# Side-chain replacements in a minibinder against PA5073

The target was UPF0158 protein PA5073 from Gammaproteobacteria.

Target sequence: MRPMTIDIDELAFALDTPGIDHYLDLYSGKVLLISAEAPDPELDALLENEPERLLLIDPLSTTQSLGLMQDFLREVEEPHAYATLANALQSRKPFKAFKHSLMEYPELLQDWYRYQNERLREWALDWLEDNDIQPAARQSPTSLLPPPGKPFA

Starting binder sequence: QKKDKKEEEKEFRKFLRAIRALVVIDRLLEKGGSSDSPEFKEDVKDFRKNKREVKALIRDYKYYILDEEQ

Predicted complex (target, then binder):
Amino acid sequence: MRPMTIDIDELAFALDTPGIDHYLDLYSGKVLLISAEAPDPELDALLENEPERLLLIDPLSTTQSLGLMQDFLREVEEPHAYATLANALQSRKPFKAFKHSLMEYPELLQDWYRYQNERLREWALDWLEDNDIQPAARQSPTSLLPPPGKPFA
Amino acid sequence: QKKDKKEEEKEFRKFLRAIRALVVIDRLLEKGGSSDSPEFKEDVKDFRKNKREVKALIRDYKYYILDEEQ
Repeated sequence: MRPMTIDIDELAFALDTPGIDHYLDLYSGKVLLISAEAPDPELDALLENEPERLLLIDPLSTTQSLGLMQDFLREVEEPHAYATLANALQSRKPFKAFKHSLMEYPELLQDWYRYQNERLREWALDWLEDNDIQPAARQSPTSLLPPPGKPFA
Repeated sequence: QKKDKKEEEKEFRKFLRAIRALVVIDRLLEKGGSSDSPEFKEDVKDFRKNKREVKALIRDYKYYILDEEQ
């Protein structure tokens, strides 16, 4: 199988978005979204006529999504924030409670988004491996950014 | 109970509207990628900013979906 260019961030977004169907197009490497809110007859026909070309991207389960929040909680060092978030995760609606609790801690909220994005990119790479899909090589950091500690000219 | 269900339906509609916006933006970006004019490139920059904002909204609204599913 020839390597294909895949937008890892779009795949990560699809893995993190429940309730909507996303597909990886094995010919183009594009992440496609099917929504009744914006019908796409060509995509519908593709699903019907070439189902083996489109690979369903199953999003994280509720358990996996909650586990990610619990993993983040283990990194929280401030005791009041920790207690608030821990209580939120034990509530009847833990996802909403977690988000609302984080809004009281703006820097921690940004830490959560960064943590989540990094973990989801790792899950996206794992998903590709689990499905025997080899992404094309990414650009080298040395071609885009100087190595740490080296001065520019 | 009934109040909770009405609130969940409202958030789900917001989620669906954000998804629709994302699809529309992607279509506009596809058209925009074919032009080199400075005005068109500025429009493409705006669409990319809007895409990031819509994705952030979707991320926030999904928490209500996940609570409903557990």

All structures and effects described here are predictions from a structural model and remain unverified by experiment.

## R17K/L57T

Relative to the starting design, the first parent, R17K/L57T left the predicted interaction about equally strong. Neither binder position made lasting contact with the target before or after replacement, and the parent was retained.

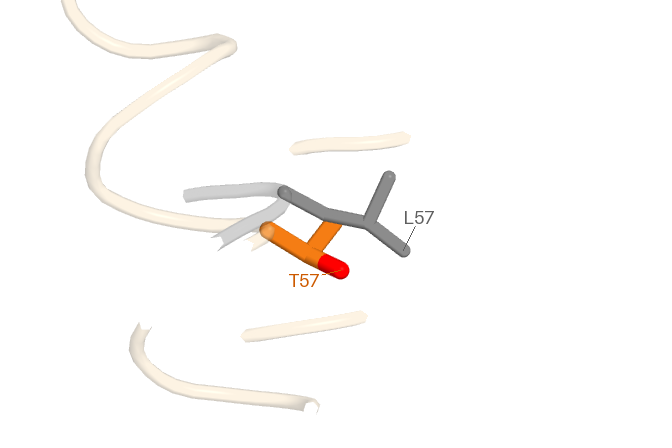
L57T, with no target residue near enough to draw; close-ups show old side chains in gray, new ones in orange and target residues in blue. In every panel, a dashed line is a polar contact in that particular model; the text goes by what most predictions agree on, which may be fewer bonds.

## R27L/I65Q/D67K

Under R27L/I65Q/D67K, predicted binding was strongly disfavoured, and the mutant could not be reliably placed. In the parent, Arg27 hydrogen-bonded to the target backbone at Ala38 and Pro39, Ile65 touched target Pro18, and Asp67 bonded to the backbone of target Phe95 and Lys96. Lysine cannot accept such backbone hydrogen bonds, and may also have been repelled by target Lys93 and Lys96.

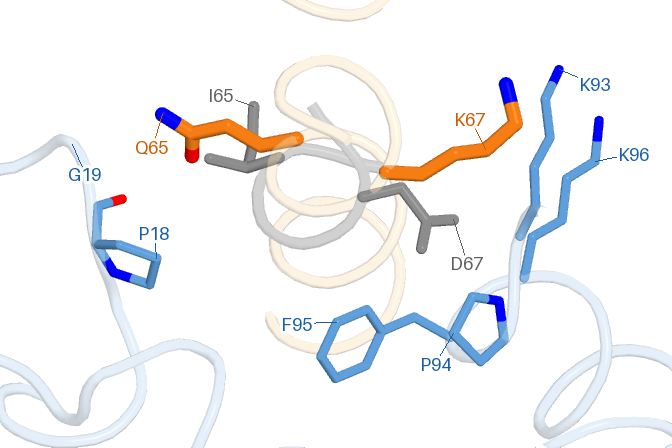
D67K and I65Q with target Pro18, Lys93, Phe95 and Lys96.

## D4E/D26N/Y63M

The predicted outcome of D4E/D26N/Y63M was an improvement, and this mutant became the parent. Binder Glu4 formed a salt bridge with target Lys93, whereas Asp4 had paired with Arg92. Binder Met63 kept the tyrosine's contacts with target Met69 and Phe95, though not those with Lys99 and Trp112; flexible methionine plausibly suited this hydrophobic patch. Binder position 26 made no lasting contact, and no replacement could be credited alone.

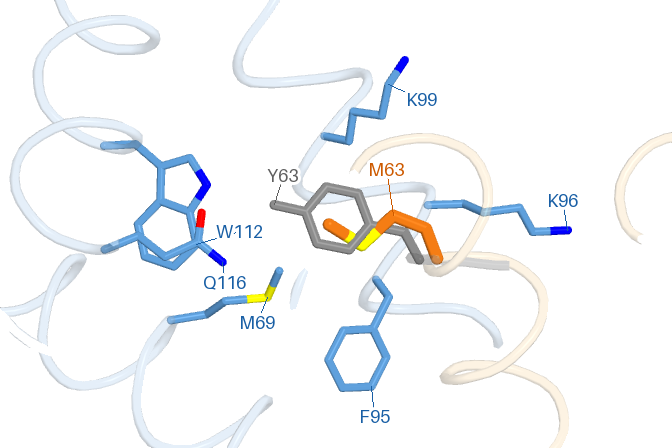
Y63M with target Met69, Phe95, Lys99 and Trp112.

## E30R/K51I/K62E

The E30R/K51I/K62E mutant was predicted to bind far less strongly than the parent, with no dependable binding mode. Binder Glu30, Lys51 and Lys62 had formed salt bridges with target Lys30, Glu10 and Asp16, respectively. Removing one charge and reversing two probably exchanged attraction for repulsion.

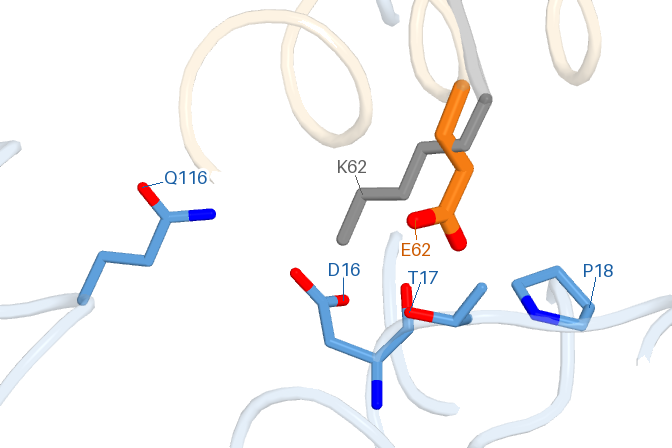
K62E with target Asp16, Thr17 and Pro18.

## K51Y/K55W/D60W

Evaluation of K51Y/K55W/D60W predicted much weaker binding and left the docking uncertain. Both binder lysines, on the second helix, had paired with target Glu10, and Asp60 had rested against target Lys99. The aromatic replacements offered no matching charge and may have been too bulky.

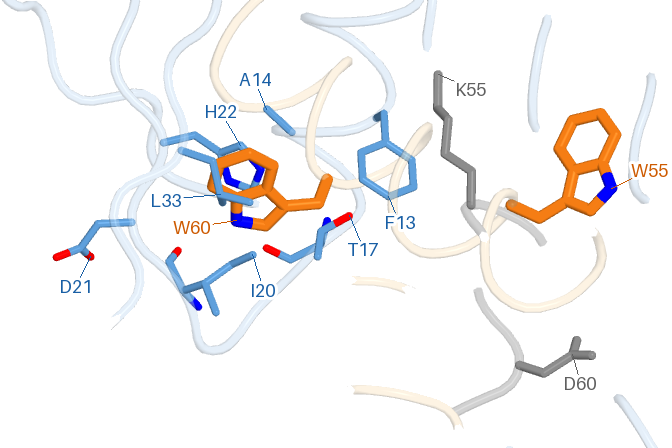
K55W and D60W, laid onto the parent's pose, with target Phe13, Thr17, Ile20 and Leu33.

## F15V/K55L

Relative to the parent, F15V/K55L made the predicted interaction far weaker, and no reliable complex emerged. Phe15, on the binder's first helix, had lain against target Thr17 and Ile20, which valine may have been too short to reach. Leucine could not reproduce the salt bridge from Lys55 to target Glu10.

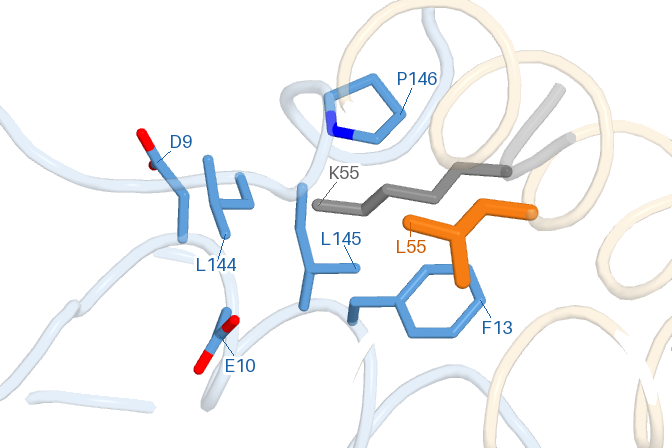
K55L with target Asp9, Glu10 and Phe13.

## R27I/K55I/E69D

Under R27I/K55I/E69D, modelled binding was disfavoured. Binder Ile27 lost the arginine's bonds to target Asp40 and the Ala38 backbone. Ile55 still touched target Phe13 but could not pair with Glu10, and the shorter Asp69 only grazed target Thr62, formerly a hydrogen-bond partner. Hydrophobic contact apparently did not compensate for these polar losses.

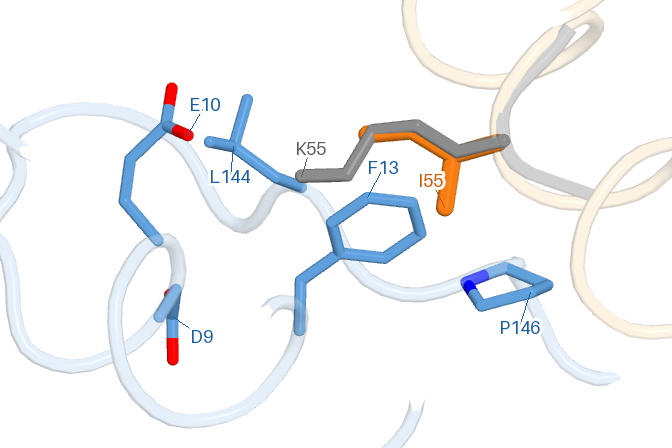
K55I with target Asp9, Glu10 and Phe13.

## L16H/L66M/D67P

The computed outcome of L16H/L66M/D67P was a loss. Binder His16 preserved contact with target Glu37, but Met66 kept only Pro18 of the leucine's two partners, releasing Phe95. Pro67 retained none of the aspartate's contacts with target Lys93, Phe95 and Lys96, and may also have distorted the end of the second helix.

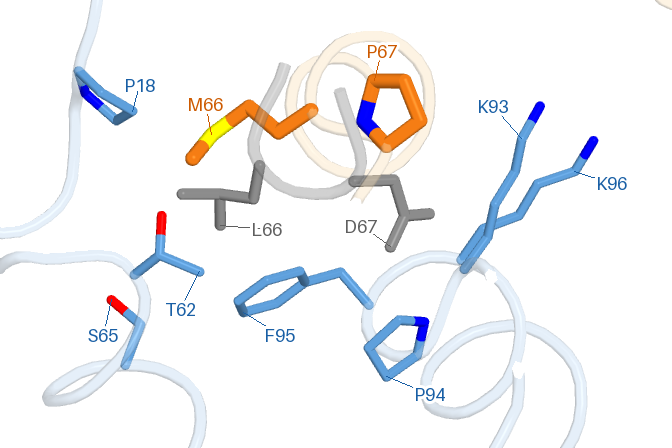
L66M and D67P with target Pro18, Lys93, Phe95 and Lys96.

## R20Q/R59E/E68F

The R20Q/R59E/E68F mutant was expected to bind far less strongly, and its placement was unresolved. Binder Arg20 had touched target Glu37 and bonded to its backbone, Arg59 had lain against target Tyr113, and Glu68 had lacked a regular partner. Losing two positive charges near target Glu37 and Asp16 may have contributed.

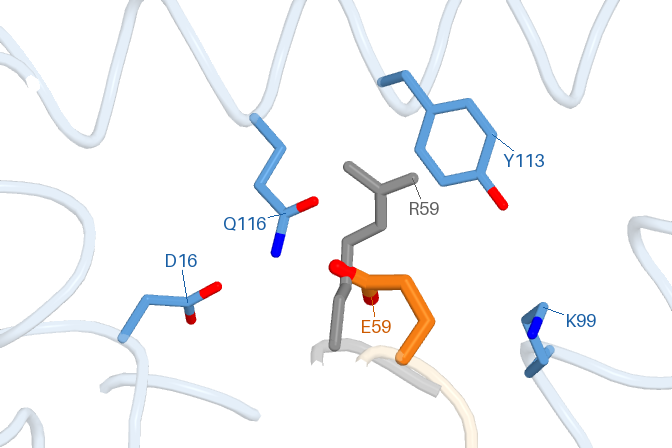
R59E with target Asp16, Lys99, Tyr113 and Gln116.

## V24I/G33E

Evaluation of V24I/G33E predicted stronger binding, and this mutant became the parent. Neither first-helix position made persistent contact with the target before or after, so the contacts did not explain the gain. Replacing glycine may have steadied the helix.

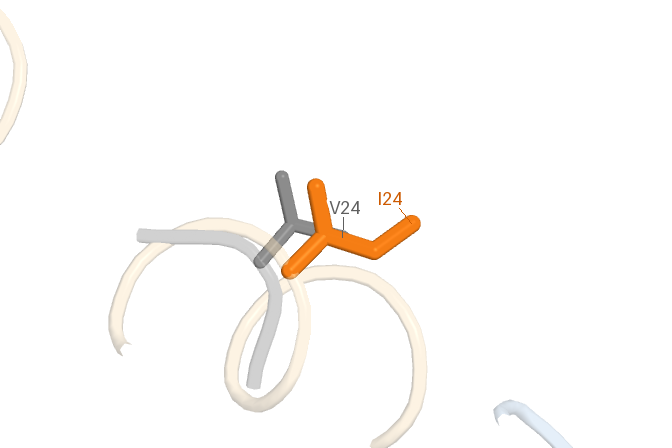
V24I, with no target residue near enough to draw.

## I19M/K55N/M63S

Relative to the parent, I19M/K55N/M63S greatly weakened the predicted interaction. Binder Met19 added target Thr17 to the existing Ile20 contact. However, Asn55 kept target Phe13 without the Glu10 salt bridge, and the small, polar Ser63 kept Phe95 without Met69. These losses probably outweighed the addition.

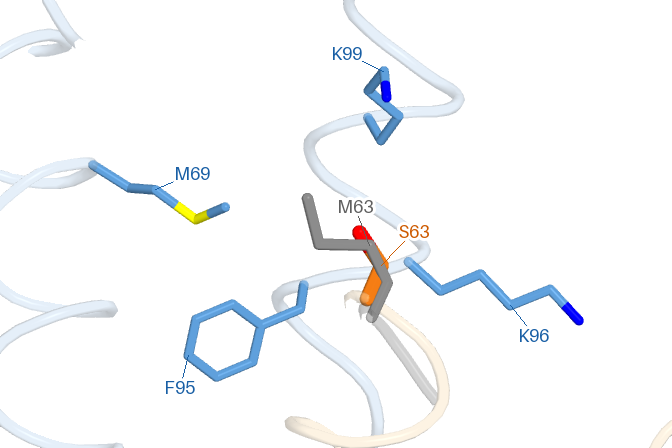
M63S with target Met69, Phe95, Lys96 and Lys99.

## R20S/D67E/E69D

Under R20S/D67E/E69D, predicted binding was disfavoured. Binder Glu67 preserved the aspartate's contacts, and Ser20 hydrogen-bonded to target Ser35 and Glu37 but lacked the arginine's packing against Glu37. Asp69 no longer reached target Thr62, and the unchanged binder Met63 parted from target Met69, suggesting a looser fit.

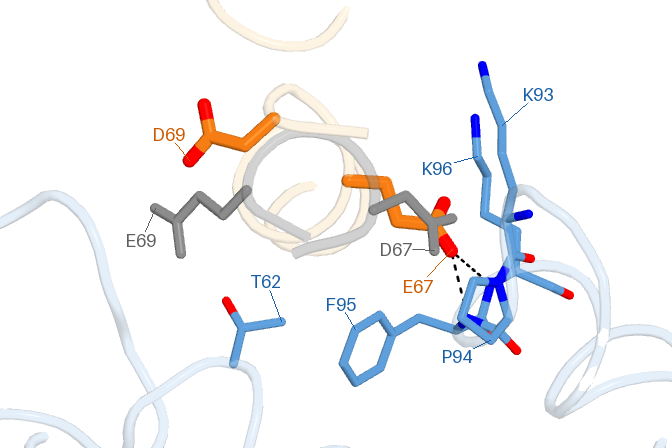
D67E and E69D with target Thr62, Lys93, Phe95 and Lys96.

## F15G/M63V/D67L

The predicted outcome of F15G/M63V/D67L was a large loss. Binder Gly15 gave up target Thr17 and Ile20, and the shorter Val63 touched target Phe95 and Lys96 but not Met69. Leu67, similar to aspartate in shape but nonpolar, lost all its predecessor's contacts, including the backbone hydrogen bonds.

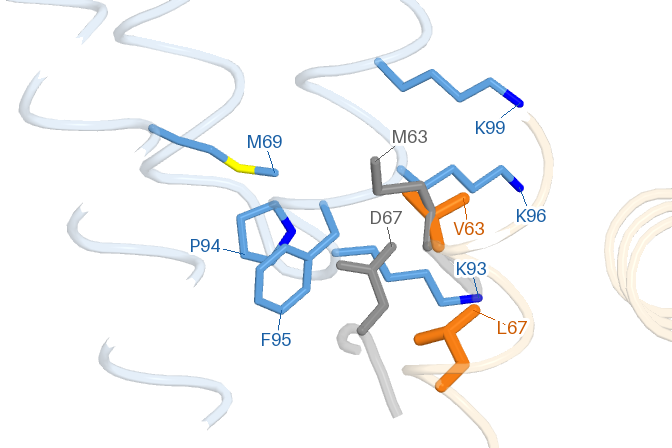
M63V and D67L with target Met69, Lys93, Phe95 and Lys96.

## V23D/R27S/I58A

The V23D/R27S/I58A mutant was modelled as binding far less strongly than the parent. Binder Asp23 lost target Ala38 and placed a charge against hydrophobic Leu33, probably at a cost. Ser27 lost the bonds to the target backbone at Ala38 and Pro39, while Ala58 scarcely reached target Phe13, which the isoleucine had covered.

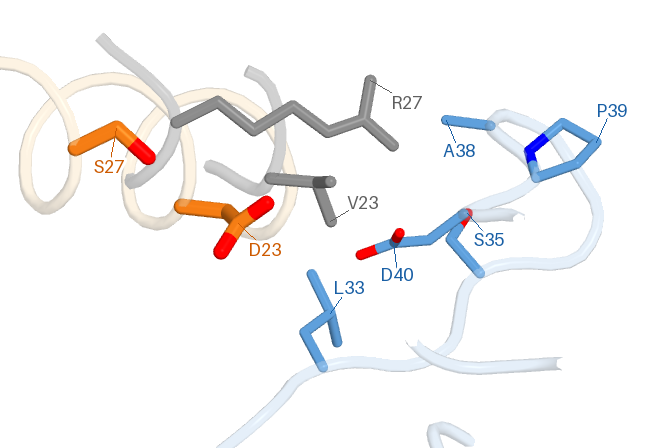
V23D and R27S with target Leu33, Ala38, Pro39 and Asp40.

## K62W/L66A/D67E

Evaluation of K62W/L66A/D67E predicted much weaker binding, with the binder shifted on the target. Binder Trp62 kept target Pro18 but lost both the salt bridge and the backbone bond to Asp16. Ala66 reached neither target Pro18 nor Phe95. Glu67 retained its backbone bonds, so the other two replacements were the likelier causes.

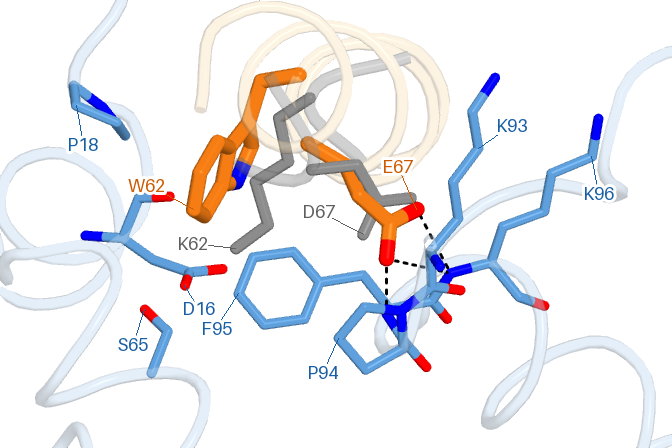
D67E and K62W with target Asp16, Pro18, Phe95 and Lys96.

## K3E/L16K/E30L

Relative to the parent, K3E/L16K/E30L strengthened the predicted interaction, and the mutant was carried forward. Binder Lys16 kept the leucine's contact with target Glu37 and added a salt bridge, a plausible source of the gain. Leu30 exchanged a salt bridge to target Lys30 for nonpolar contact with it, while position 3 remained unengaged. Two earlier binder replacements now joined the interface: Ile24 met target Ala38, and Asn26 met Leu33 and the Val31 backbone.

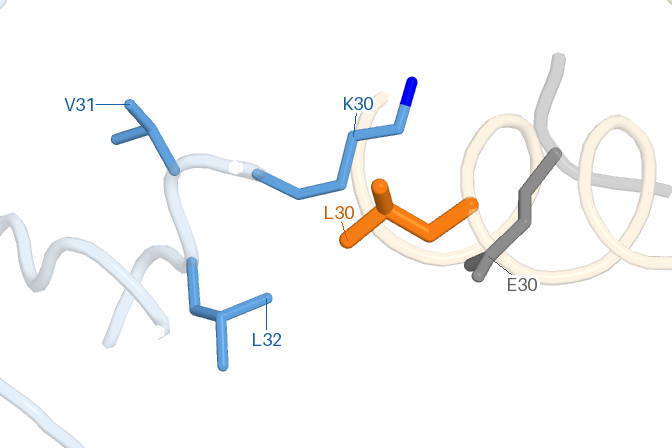
E30L with target Lys30, Val31 and Leu32.

## K14L/R59N/Y64E

Under K14L/R59N/Y64E, predicted binding was essentially unaffected, and the parent was retained. Binder positions 14 and 59 had no lasting contacts in this parent, and of their replacements only Asn59 brushed the target. Glu64 kept the tyrosine's contact with target Lys96 and added salt bridges to Lys93 and Lys96. These brought no net benefit, perhaps because exposed ion pairs compete with water.

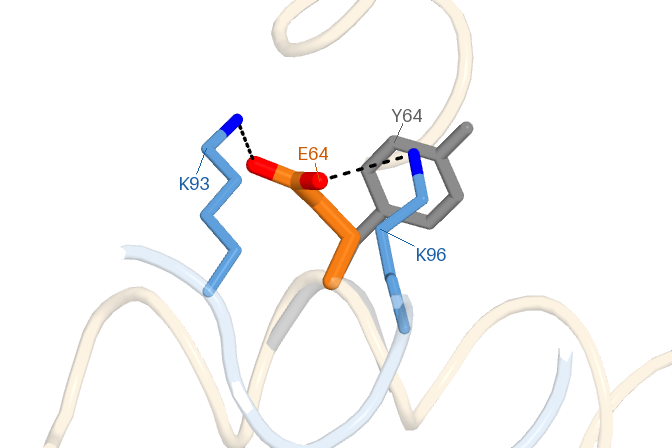
Y64E with target Lys93 and Lys96.

## R17K/D60G/Y61L

The predicted outcome of R17K/D60G/Y61L was no appreciable change, and the parent again stood. Binder positions 17 and 61 stayed clear of the target. Gly60 lost the salt bridge to target Lys99, while binder Arg52 and Ala56 gained contacts around target Pro146. The bridge was either dispensable or offset by these additions.

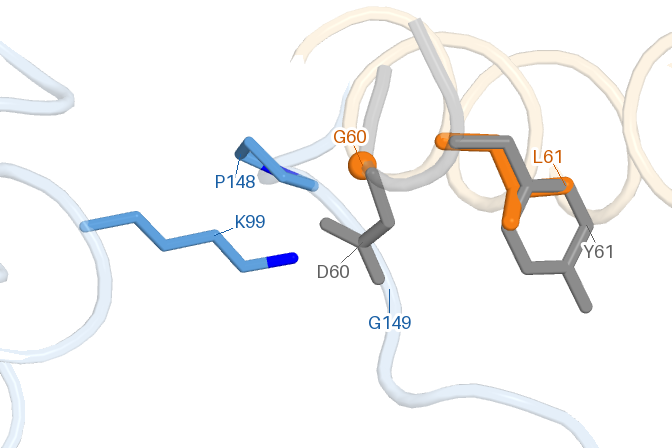
D60G and Y61L with target Lys99, Pro148 and Gly149.

## Final design

The best design combined D4E/D26N/Y63M, V24I/G33E and K3E/L16K/E30L. It was predicted to bind far more strongly than the starting design, through a confidently modelled interface in which binder Glu33 now paired with target Lys30.

Final binder sequence: QKEEKKEEEKEFRKFKRAIRALVIINRLLLKGESSDSPEFKEDVKDFRKNKREVKALIRDYKMYILDEEQ

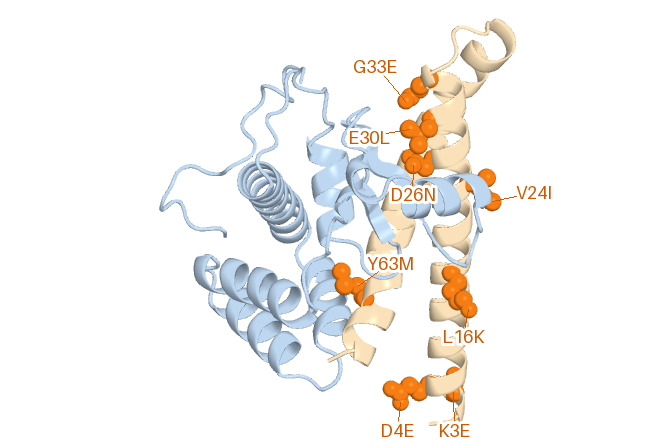
The final complex, with the target in pale blue, the binder in pale orange and side chains that differ from the start as orange spheres.

## What the predictions favoured

Because every mutant combined replacements, preferences at individual positions were inferred. The predictions favoured substantial hydrophobic binder side chains at 19, 22, 23 and 58, covering target Ile20, Leu33, Ala38 and Phe13. They likewise favoured methionine at 63, against target Met69 and Phe95, and leucine at 66, against Phe95.

Around these patches, they favoured long, basic binder residues: Lys51 and Lys55 for target Glu10, Lys62 for Asp16, Lys16 and Arg20 for Glu37, and Arg27 for Asp40 and the Ala38 backbone. Acidic residues suited binder positions 4 and 8, facing target Arg92 and Lys93, and position 67, where a carboxylate bound the backbone of target Phe95 and Lys96. Glutamate at 69 reached target Thr62 better than aspartate.

Changes at binder positions 14, 17, 57, 61 and 64 appeared tolerated. The changes to avoid, on these predictions, were removing or reversing the charge at 27, 51, 55, 62 or 67, placing a charge at 23, and shrinking 58, 63 or 66. Shrinking Phe15 also accompanied large predicted losses, although it had no lasting target contact in the final complex.